# Side-chain chemistry in a minibinder for TsaE

The target was the tRNA threonylcarbamoyladenosine biosynthesis protein TsaE.

Target sequence: MIRELTRPELEAEGESLGRSLPPGSLLACEGDLGAGKTTFIQAIARGLGVTGHATSPTYALVHRYRGRRGPVFHLDCYRLRTPEEARDLDWERLVSEGDSILVEWPEQAGAWLPAPSRRYRLHHLVDAGRRGLEEL

Starting binder sequence: QDYFKGLSPEAEEQMRFFMSATKGFSAKSYRETMEKFMKGFKLMGISEKDLKLMKERMEEKLKELEKAEQ

The predicted pose of the binder on its target:
């Protein structure tokens, strides 16, 4: 079911979701460019207690944040040219150290991304003031 | 296969995620991840019956990893 949400509603949904995510969550977010993935992911991070900006450069594949329970990793796979570039991520360390891992463009990582615990898709709508949110 | 037998659908889904996420881990990383995930499963309200089964099966795998590393 696709929920049609304004930006404030999408952010509220993300924050609520972040507050309820159990430790060890891998959440993946799909959708076309500009469909609201980063907005939703940033809201989820706020729900996990993230208040600061990542210290990593914006072109980095992995951004590390301090969350309420521990590290929150944000992976933006959009820039991967091949799935093999994800191989260098040291998934063992990210999963073992991270409280939660939030992934944009999971399809770009191919077999290197384990199956996520939660999956979402963001949709463009005719009403530019709204986005579609779908849990897969 | 045996990892999922008798689990509720919710517990099975979480166990599948855990097994997928920890594939190829060292015993140390596996243990740390197992302990974290078990806390999460409790917070999700997974039944004590399911928690017991999941923990037993995770610990069996952990023993295999520890033996292989000695």
């Amino acid at each position: 079911m696709i929920r049609e949400l304004t930006r404030p509603e999408l952010e509220a949904e993300g924050e609520s979701l972040g507050r309820s995510l159990p430790p060890g969550s891998l959440l993946a977010c799909e959708g076309d460019l500009g469909a609201g993935k980063t907005t939703f992911i940033q809201a989820i991070a706020r729900g996990l207690g993230v208040t600061g900006h990542a210290t990593s450069p914006t072109y980095a594949l992995v951004h590390r944040y301090r969350g309420r329970r521990g590290p929150v990793f944000h992976l933006d796979c959009y820039r991967l040219r091949t799935p093999e570039e994800a191989r260098d991520l040291d998934w063992e360390r990210l999963v073992s150290e991270g409280d939660s891992i939030l992934v944009e463009w999971p399809e770009q990582a191919g077999a290197w991304l384990p199956a996520p615990s939660r999956r979402y898709r963001l949709h463009h709508l005719v009403d530019a003031g709204r986005r579609g949110l779908e849990e897969l | 296969q045996d990892y999922f037998k008798g689990l509720s659908p919710e517990a099975e889904e979480q166990m599948r995620f855990f097994m997928s996420a920890t594939k190829g881990f060292s015993a140390k990383s596996y243990r740390e991840t197992m302990e974290k995930f078990m806390k999460g499963f409790k917070l999700m309200g997974i039944s004590e019956k399911d928690l017991k089964l999941m923990k037993e099966r995770m610990e069996e795998k952990l023993k295999e990893l520890e033996k292989a590393e000695q």

All structures and effects on binding described here were computed, not measured.

## Step 1: p.Ser26Thr/p.Glu32Phe

In the starting design, the first incumbent, loop residue Ser26 hydrogen-bonded to target Glu92 through both backbone and side chain, while Glu32 in helix 2 grazed target Ser96. For this pair of mutations, the model expected binding to fall. No reliable pose emerged. Threonine's extra methyl may have disturbed the hydrogen bonds, but the two effects could not be separated.

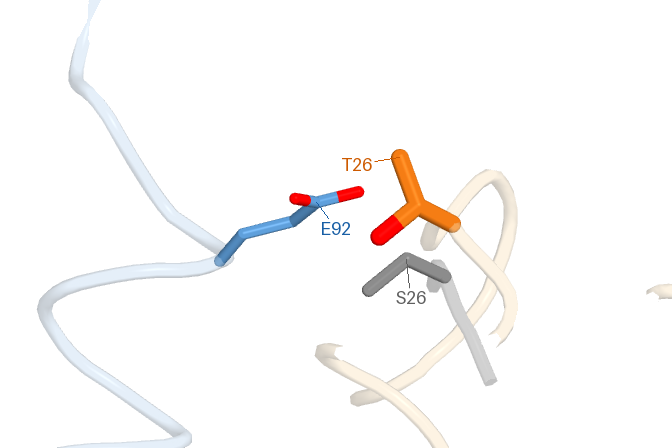
The p.Ser26Thr mutation beside target Glu92, with the old side chain gray, the new one orange and the target blue. Throughout, dashed lines are the polar contacts of just the one model drawn; the text goes by what most predictions agree on, which may be fewer bonds.

## Step 2: p.Ala21Gln

Ala21, in binder helix 1, lightly touched target Val95 and Pro114. Were glutamine adopted, the prediction ran, the target would be held about equally tightly, so alanine stayed. Gln21 hydrogen-bonded to the backbone of target Ala115, but binder Phe17 lost its contact with target Leu26. Gain and loss may have cancelled.

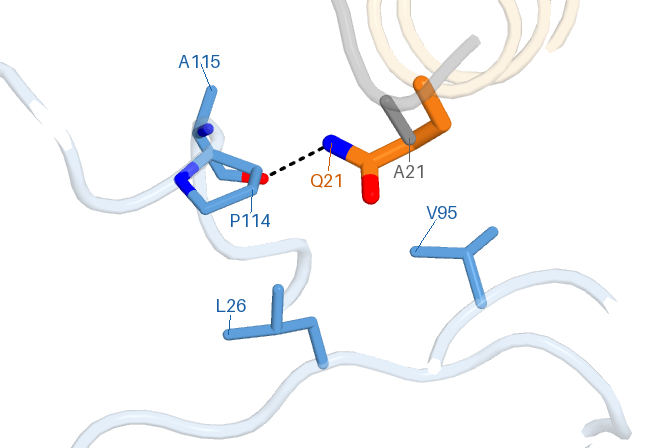
The p.Ala21Gln mutation with target Leu26, Val95, Pro114 and Ala115.

## Step 3: p.Glu32Lys

Binder Glu32 only just reached target Ser96. Lysine in its place was a probable improvement, and the variant became the incumbent. Lys32 packed against Ser96. Its long chain perhaps spanned the gap better, and a positive charge should suit a target helix carrying Glu92 and Glu97.

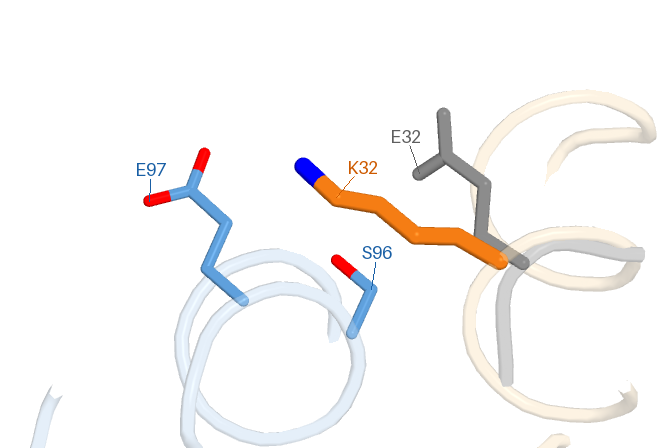
The p.Glu32Lys mutation beside target Ser96 and Glu97.

## Step 4: p.Phe25Leu

Phe25, in the binder's loop, rested against target Glu92 and Val95. The leucine variant was expected to bind far more weakly than the incumbent and was dropped. It could not be placed confidently on the target. Leucine is hydrophobic too, so the ring's size or flat shape probably mattered.

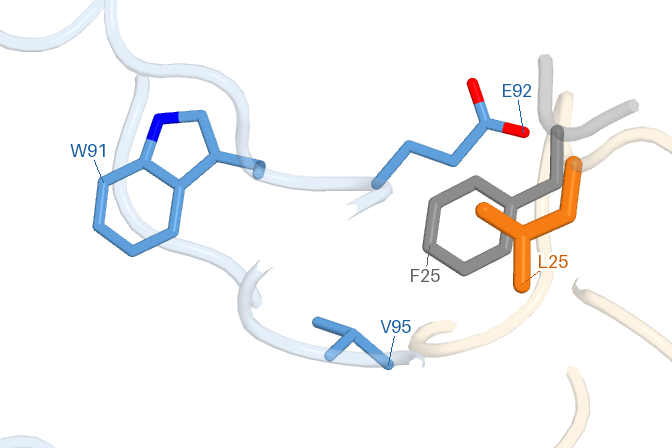
The p.Phe25Leu mutation with target Trp91, Glu92 and Val95.

## Step 5: p.Leu43Asp

Leu43, in binder helix 2, lay against target Pro23. For aspartate, the model expected binding to fall sharply, and leucine remained. The new pose was uncertain, but a carboxylate is costly to strip of water and would likely make a poor partner for a nonpolar proline ring.

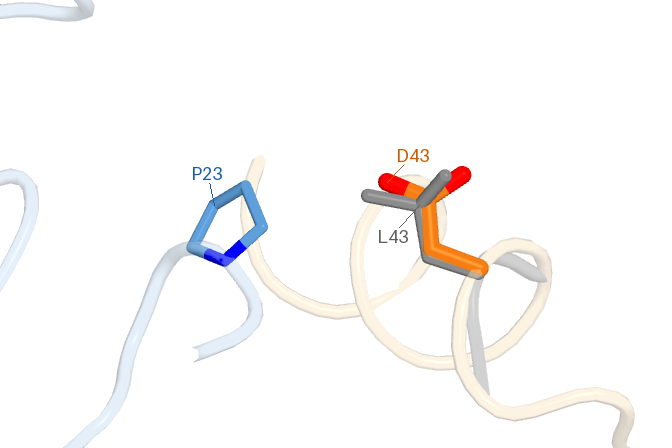
The p.Leu43Asp variant laid onto the incumbent's pose, beside target Pro23.

## Step 6: p.Phe25Val/p.Lys32Val

Binder Phe25 covered target Glu92 and Val95, and binder Lys32 met target Ser96. With valine at both positions, the target was predicted to be held much more weakly, so neither was kept. No dependable contacts could be read. Short, branched side chains may have failed to reach the target from either position.

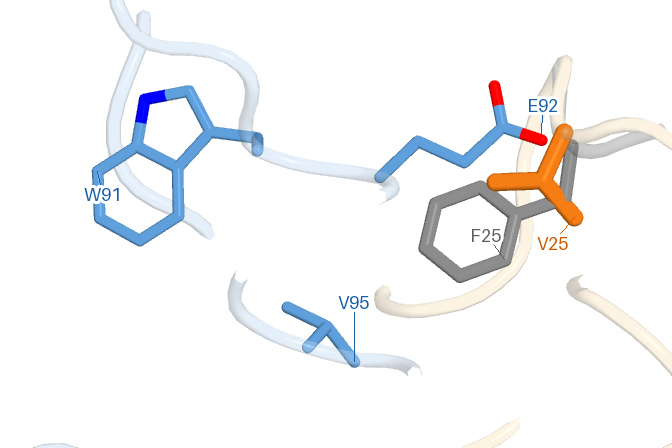
The p.Phe25Val mutation, overlaid on the incumbent's pose, with target Trp91, Glu92 and Val95.

## Step 7: p.Phe25Asn/p.Lys32Glu

The same binder residues changed again, Phe25 facing target Glu92 and Val95, and Lys32 facing target Ser96. The computed verdict was a probable severe impairment, and the incumbent stood. The complex had no trustworthy arrangement. Glutamate undid the favorable mutation of step 3, and small, polar asparagine presumably sacrificed the ring's packing as well.

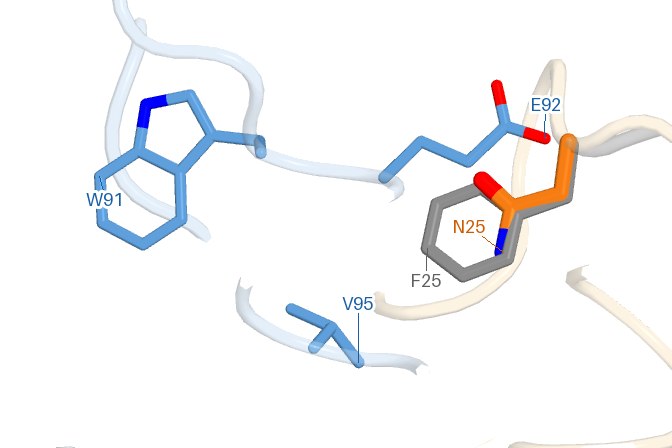
The p.Phe25Asn mutation, overlaid on the incumbent's pose, with target Trp91, Glu92 and Val95.

## Step 8: p.Gly40Phe

Gly40, in binder helix 2, brushed target Pro22 and Pro23. One would expect the phenylalanine variant, on the model's evidence, to bind far more weakly than the incumbent, which kept its glycine. No convincing pose was found. Glycine probably let the helix approach the target loop so closely that a ring had no room.

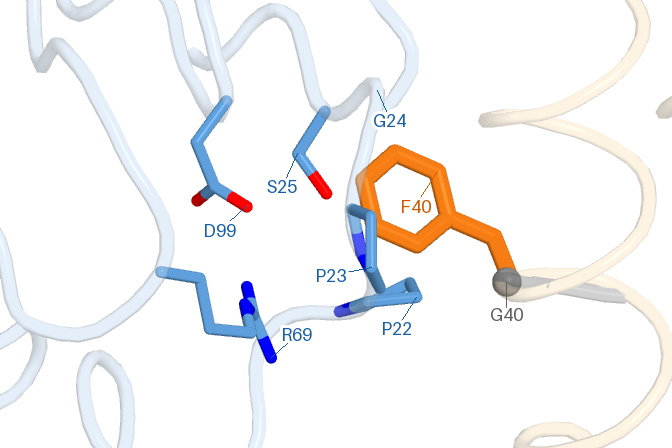
The p.Gly40Phe variant laid onto the incumbent's pose, near target Pro22, Pro23, Gly24 and Asp99.

## Step 9: p.Ala21Gln

Binder Ala21, still skimming target Val95 and Pro114, was now mutated with Lys32 present. The model expected binding to rise, and Gln21 was carried forward. As in step 2, it hydrogen-bonded to the backbone of target Ala115 while binder Phe17 left target Leu26. These contacts did not explain why the outcome differed.

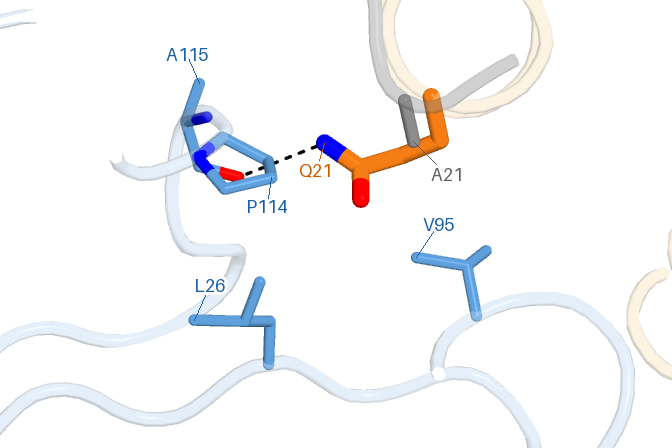
The p.Ala21Gln mutation among target Leu26, Val95, Pro114 and Ala115.

## Step 10: p.Phe17Tyr/p.Phe25Met

Phe17, in binder helix 1, leaned on target Pro116 and Ser117, and binder Phe25 on target Glu92 and Val95. With both mutations, the predicted hold on the target was far weaker, and the pair was discarded. The binding mode was unresolved. Losing the ring at position 25 could have sufficed, leaving the effect of tyrosine's hydroxyl unknown.

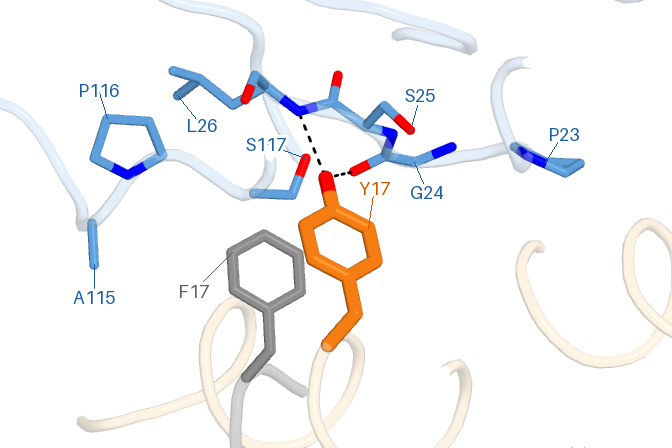
The p.Phe17Tyr mutation near target Gly24, Leu26, Pro116 and Ser117.

## Step 11: p.Phe25His/p.Leu43Tyr

Binder Phe25 contacted target Glu92 and Val95, while binder Leu43 contacted target Pro23. The pair came out as a probable large impairment and was not retained. The model settled on no clear pose. Histidine's polarity, tyrosine's bulk or both may have spoiled the fit.

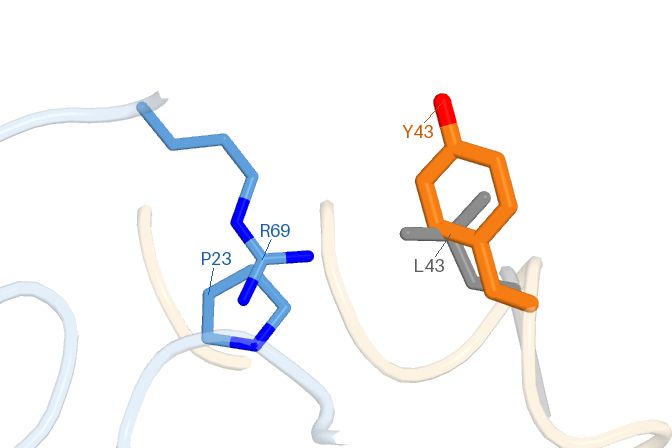
The p.Leu43Tyr mutation, overlaid on the incumbent's pose, with target Pro23 and Arg69.

## Step 12: p.Phe41Leu

Phe41, in binder helix 2, had no consistent contact with the target. The leucine variant was expected to bind much more weakly than the incumbent and was set aside. Leu41 grazed target Pro23, and binder Phe37 lost its packing against target Gly24. Phe41 may therefore have acted indirectly, bracing the helix or its neighbor one turn away.

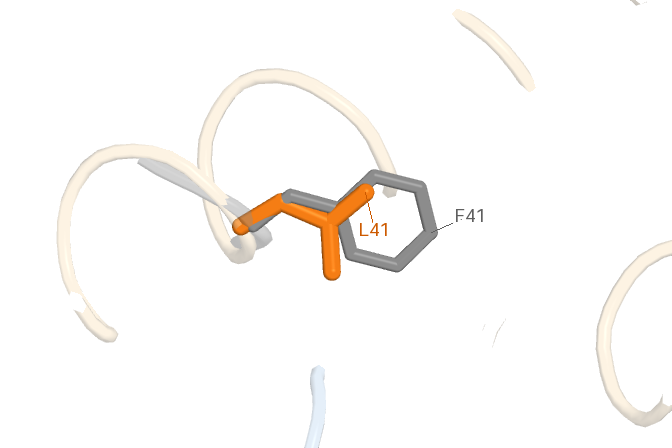
The p.Phe41Leu mutation, with the old binder laid onto the new pose and no target residue near enough to draw.

## Step 13: p.Met44Phe

Met44, in binder helix 2, sat against target Pro22. For phenylalanine, the model expected binding to fall steeply, so methionine stayed. The variant's placement was unreliable. Flexible methionine probably molded itself to the proline in a way that a rigid ring could not.

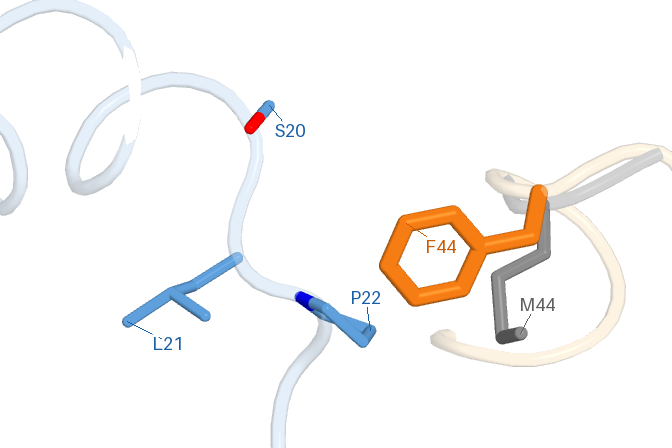
The p.Met44Phe variant laid onto the incumbent's pose, beside target Ser20, Leu21 and Pro22.

## Step 14: p.Phe17Thr/p.Phe37Arg

Binder Phe17 touched target Pro116 and Ser117, and Phe37, in binder helix 2, touched target Gly24. With both replaced, the target was predicted to be held more tightly, and this became the incumbent. Thr17 kept only the Ser117 contact, Arg37 still met Gly24, and binder Lys36 gained packing against target Gly98. Removing the rings may have let the binder settle closer, or arginine may have suited the charge of target Asp99, but neither mutation could be credited alone.

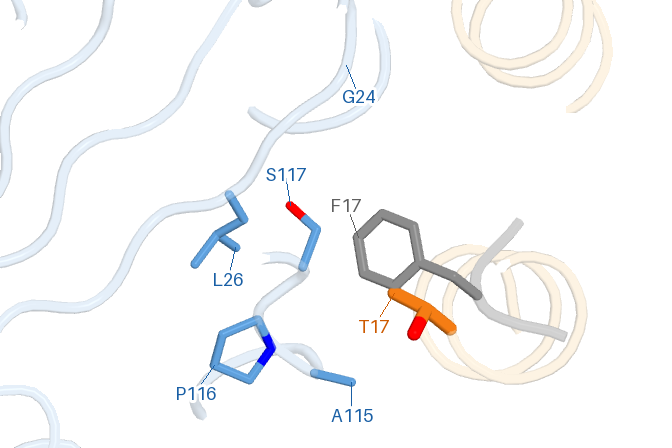
The p.Phe17Thr mutation near target Leu26, Pro116 and Ser117.

## Step 15: p.Phe25His

Binder Phe25, packed against target Glu92 and Val95, was this time the only residue changed. The prediction was a probable major impairment, and phenylalanine was kept. His25 touched the same target residues, so the contacts alone did not explain the result. A smaller, more polar ring likely buried less nonpolar surface.

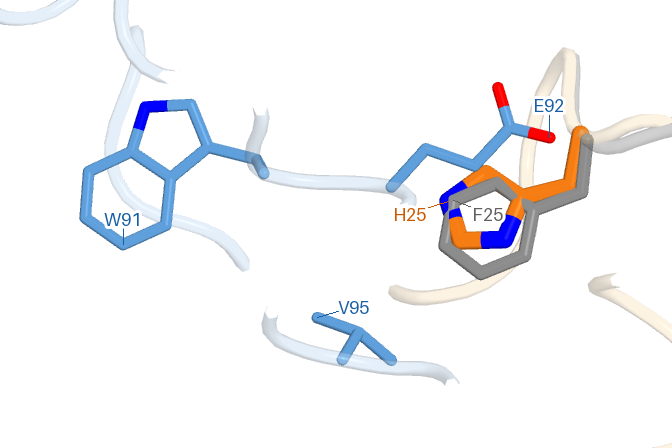
The p.Phe25His mutation with target Trp91, Glu92 and Val95.

## Step 16: p.Phe25Val

Valine replaced binder Phe25 opposite target Glu92 and Val95, now with binder Lys32 intact. Compared with the incumbent, the variant was expected to bind far more weakly, and it was rejected. Again no firm pose appeared. Valine alone was thus enough for a large predicted loss, plausibly because it could not fill the ring's space.

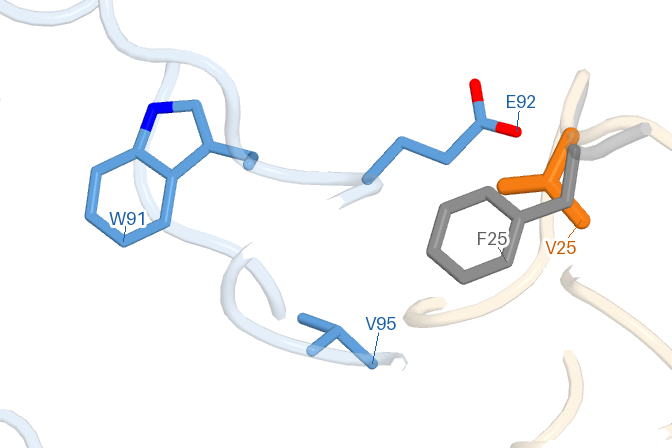
The p.Phe25Val mutation with target Trp91, Glu92 and Val95.

## Step 17: p.Thr17Ile

Binder Thr17 rested against target Ser117. For isoleucine, the model expected binding to rise, and the mutation was kept. Ile17 had the same partner, so no new contact accounted for the gain. Isoleucine shares threonine's branching but trades the hydroxyl for an ethyl group, which may have improved nonpolar packing or steadied helix 1.

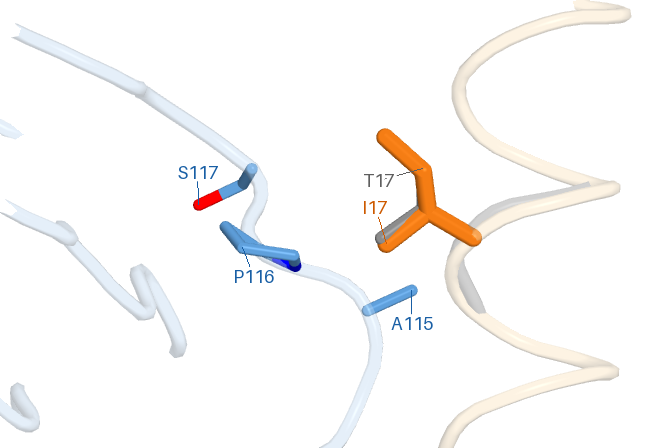
The p.Thr17Ile mutation beside target Ala115, Pro116 and Ser117.

## The resulting design and the target's preferences

The best design overall carried p.Phe17Ile/p.Ala21Gln/p.Glu32Lys/p.Phe37Arg. It was predicted to bind far better than the start, with a confidently modelled interface.

Final binder sequence: QDYFKGLSPEAEEQMRIFMSQTKGFSAKSYRKTMEKRMKGFKLMGISEKDLKLMKERMEEKLKELEKAEQ

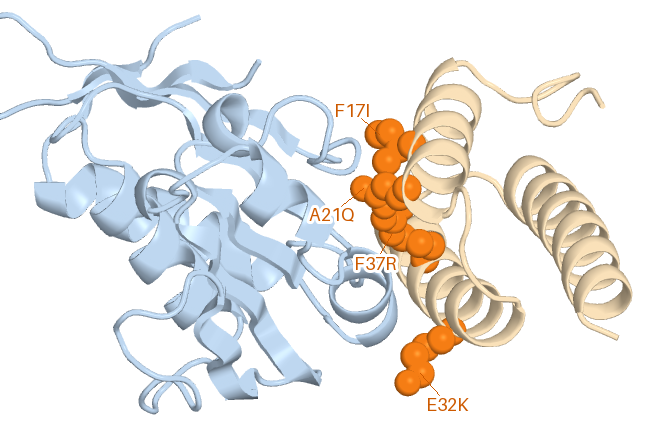
The final complex, with the target pale blue, the binder pale orange and side chains that differ from the start as orange spheres.

Along the target helix, the predictions favored phenylalanine at binder position 25, against target Glu92 and Val95, and lysine at 32, against target Ser96. The best design also retained binder Ser26 and Ser29 as small hydrogen-bonding partners for Glu92, and binder Lys36, which bonded to the backbone of target Val95, Ser96 and Gly98. None of those three was varied alone.

At the target's Pro22–Gly24 loop, the predictions favored a binder with tiny Gly40, aliphatic Leu43 and flexible Met44, backed by Phe41. Arg37 was accommodated there, though its own contribution was not isolated. At the target's Ala115–Ser117 loop, they favored a hydrogen-bonding glutamine at binder position 21, once Lys32 was present, and a branched, nonpolar isoleucine at 17.

The changes to avoid in the binder, by these predictions, were smaller or more polar side chains at 25, acidic ones at 32 or 43, bulky rings at 40 or 44, and trimming Phe41 merely because it made no steady contact with the target.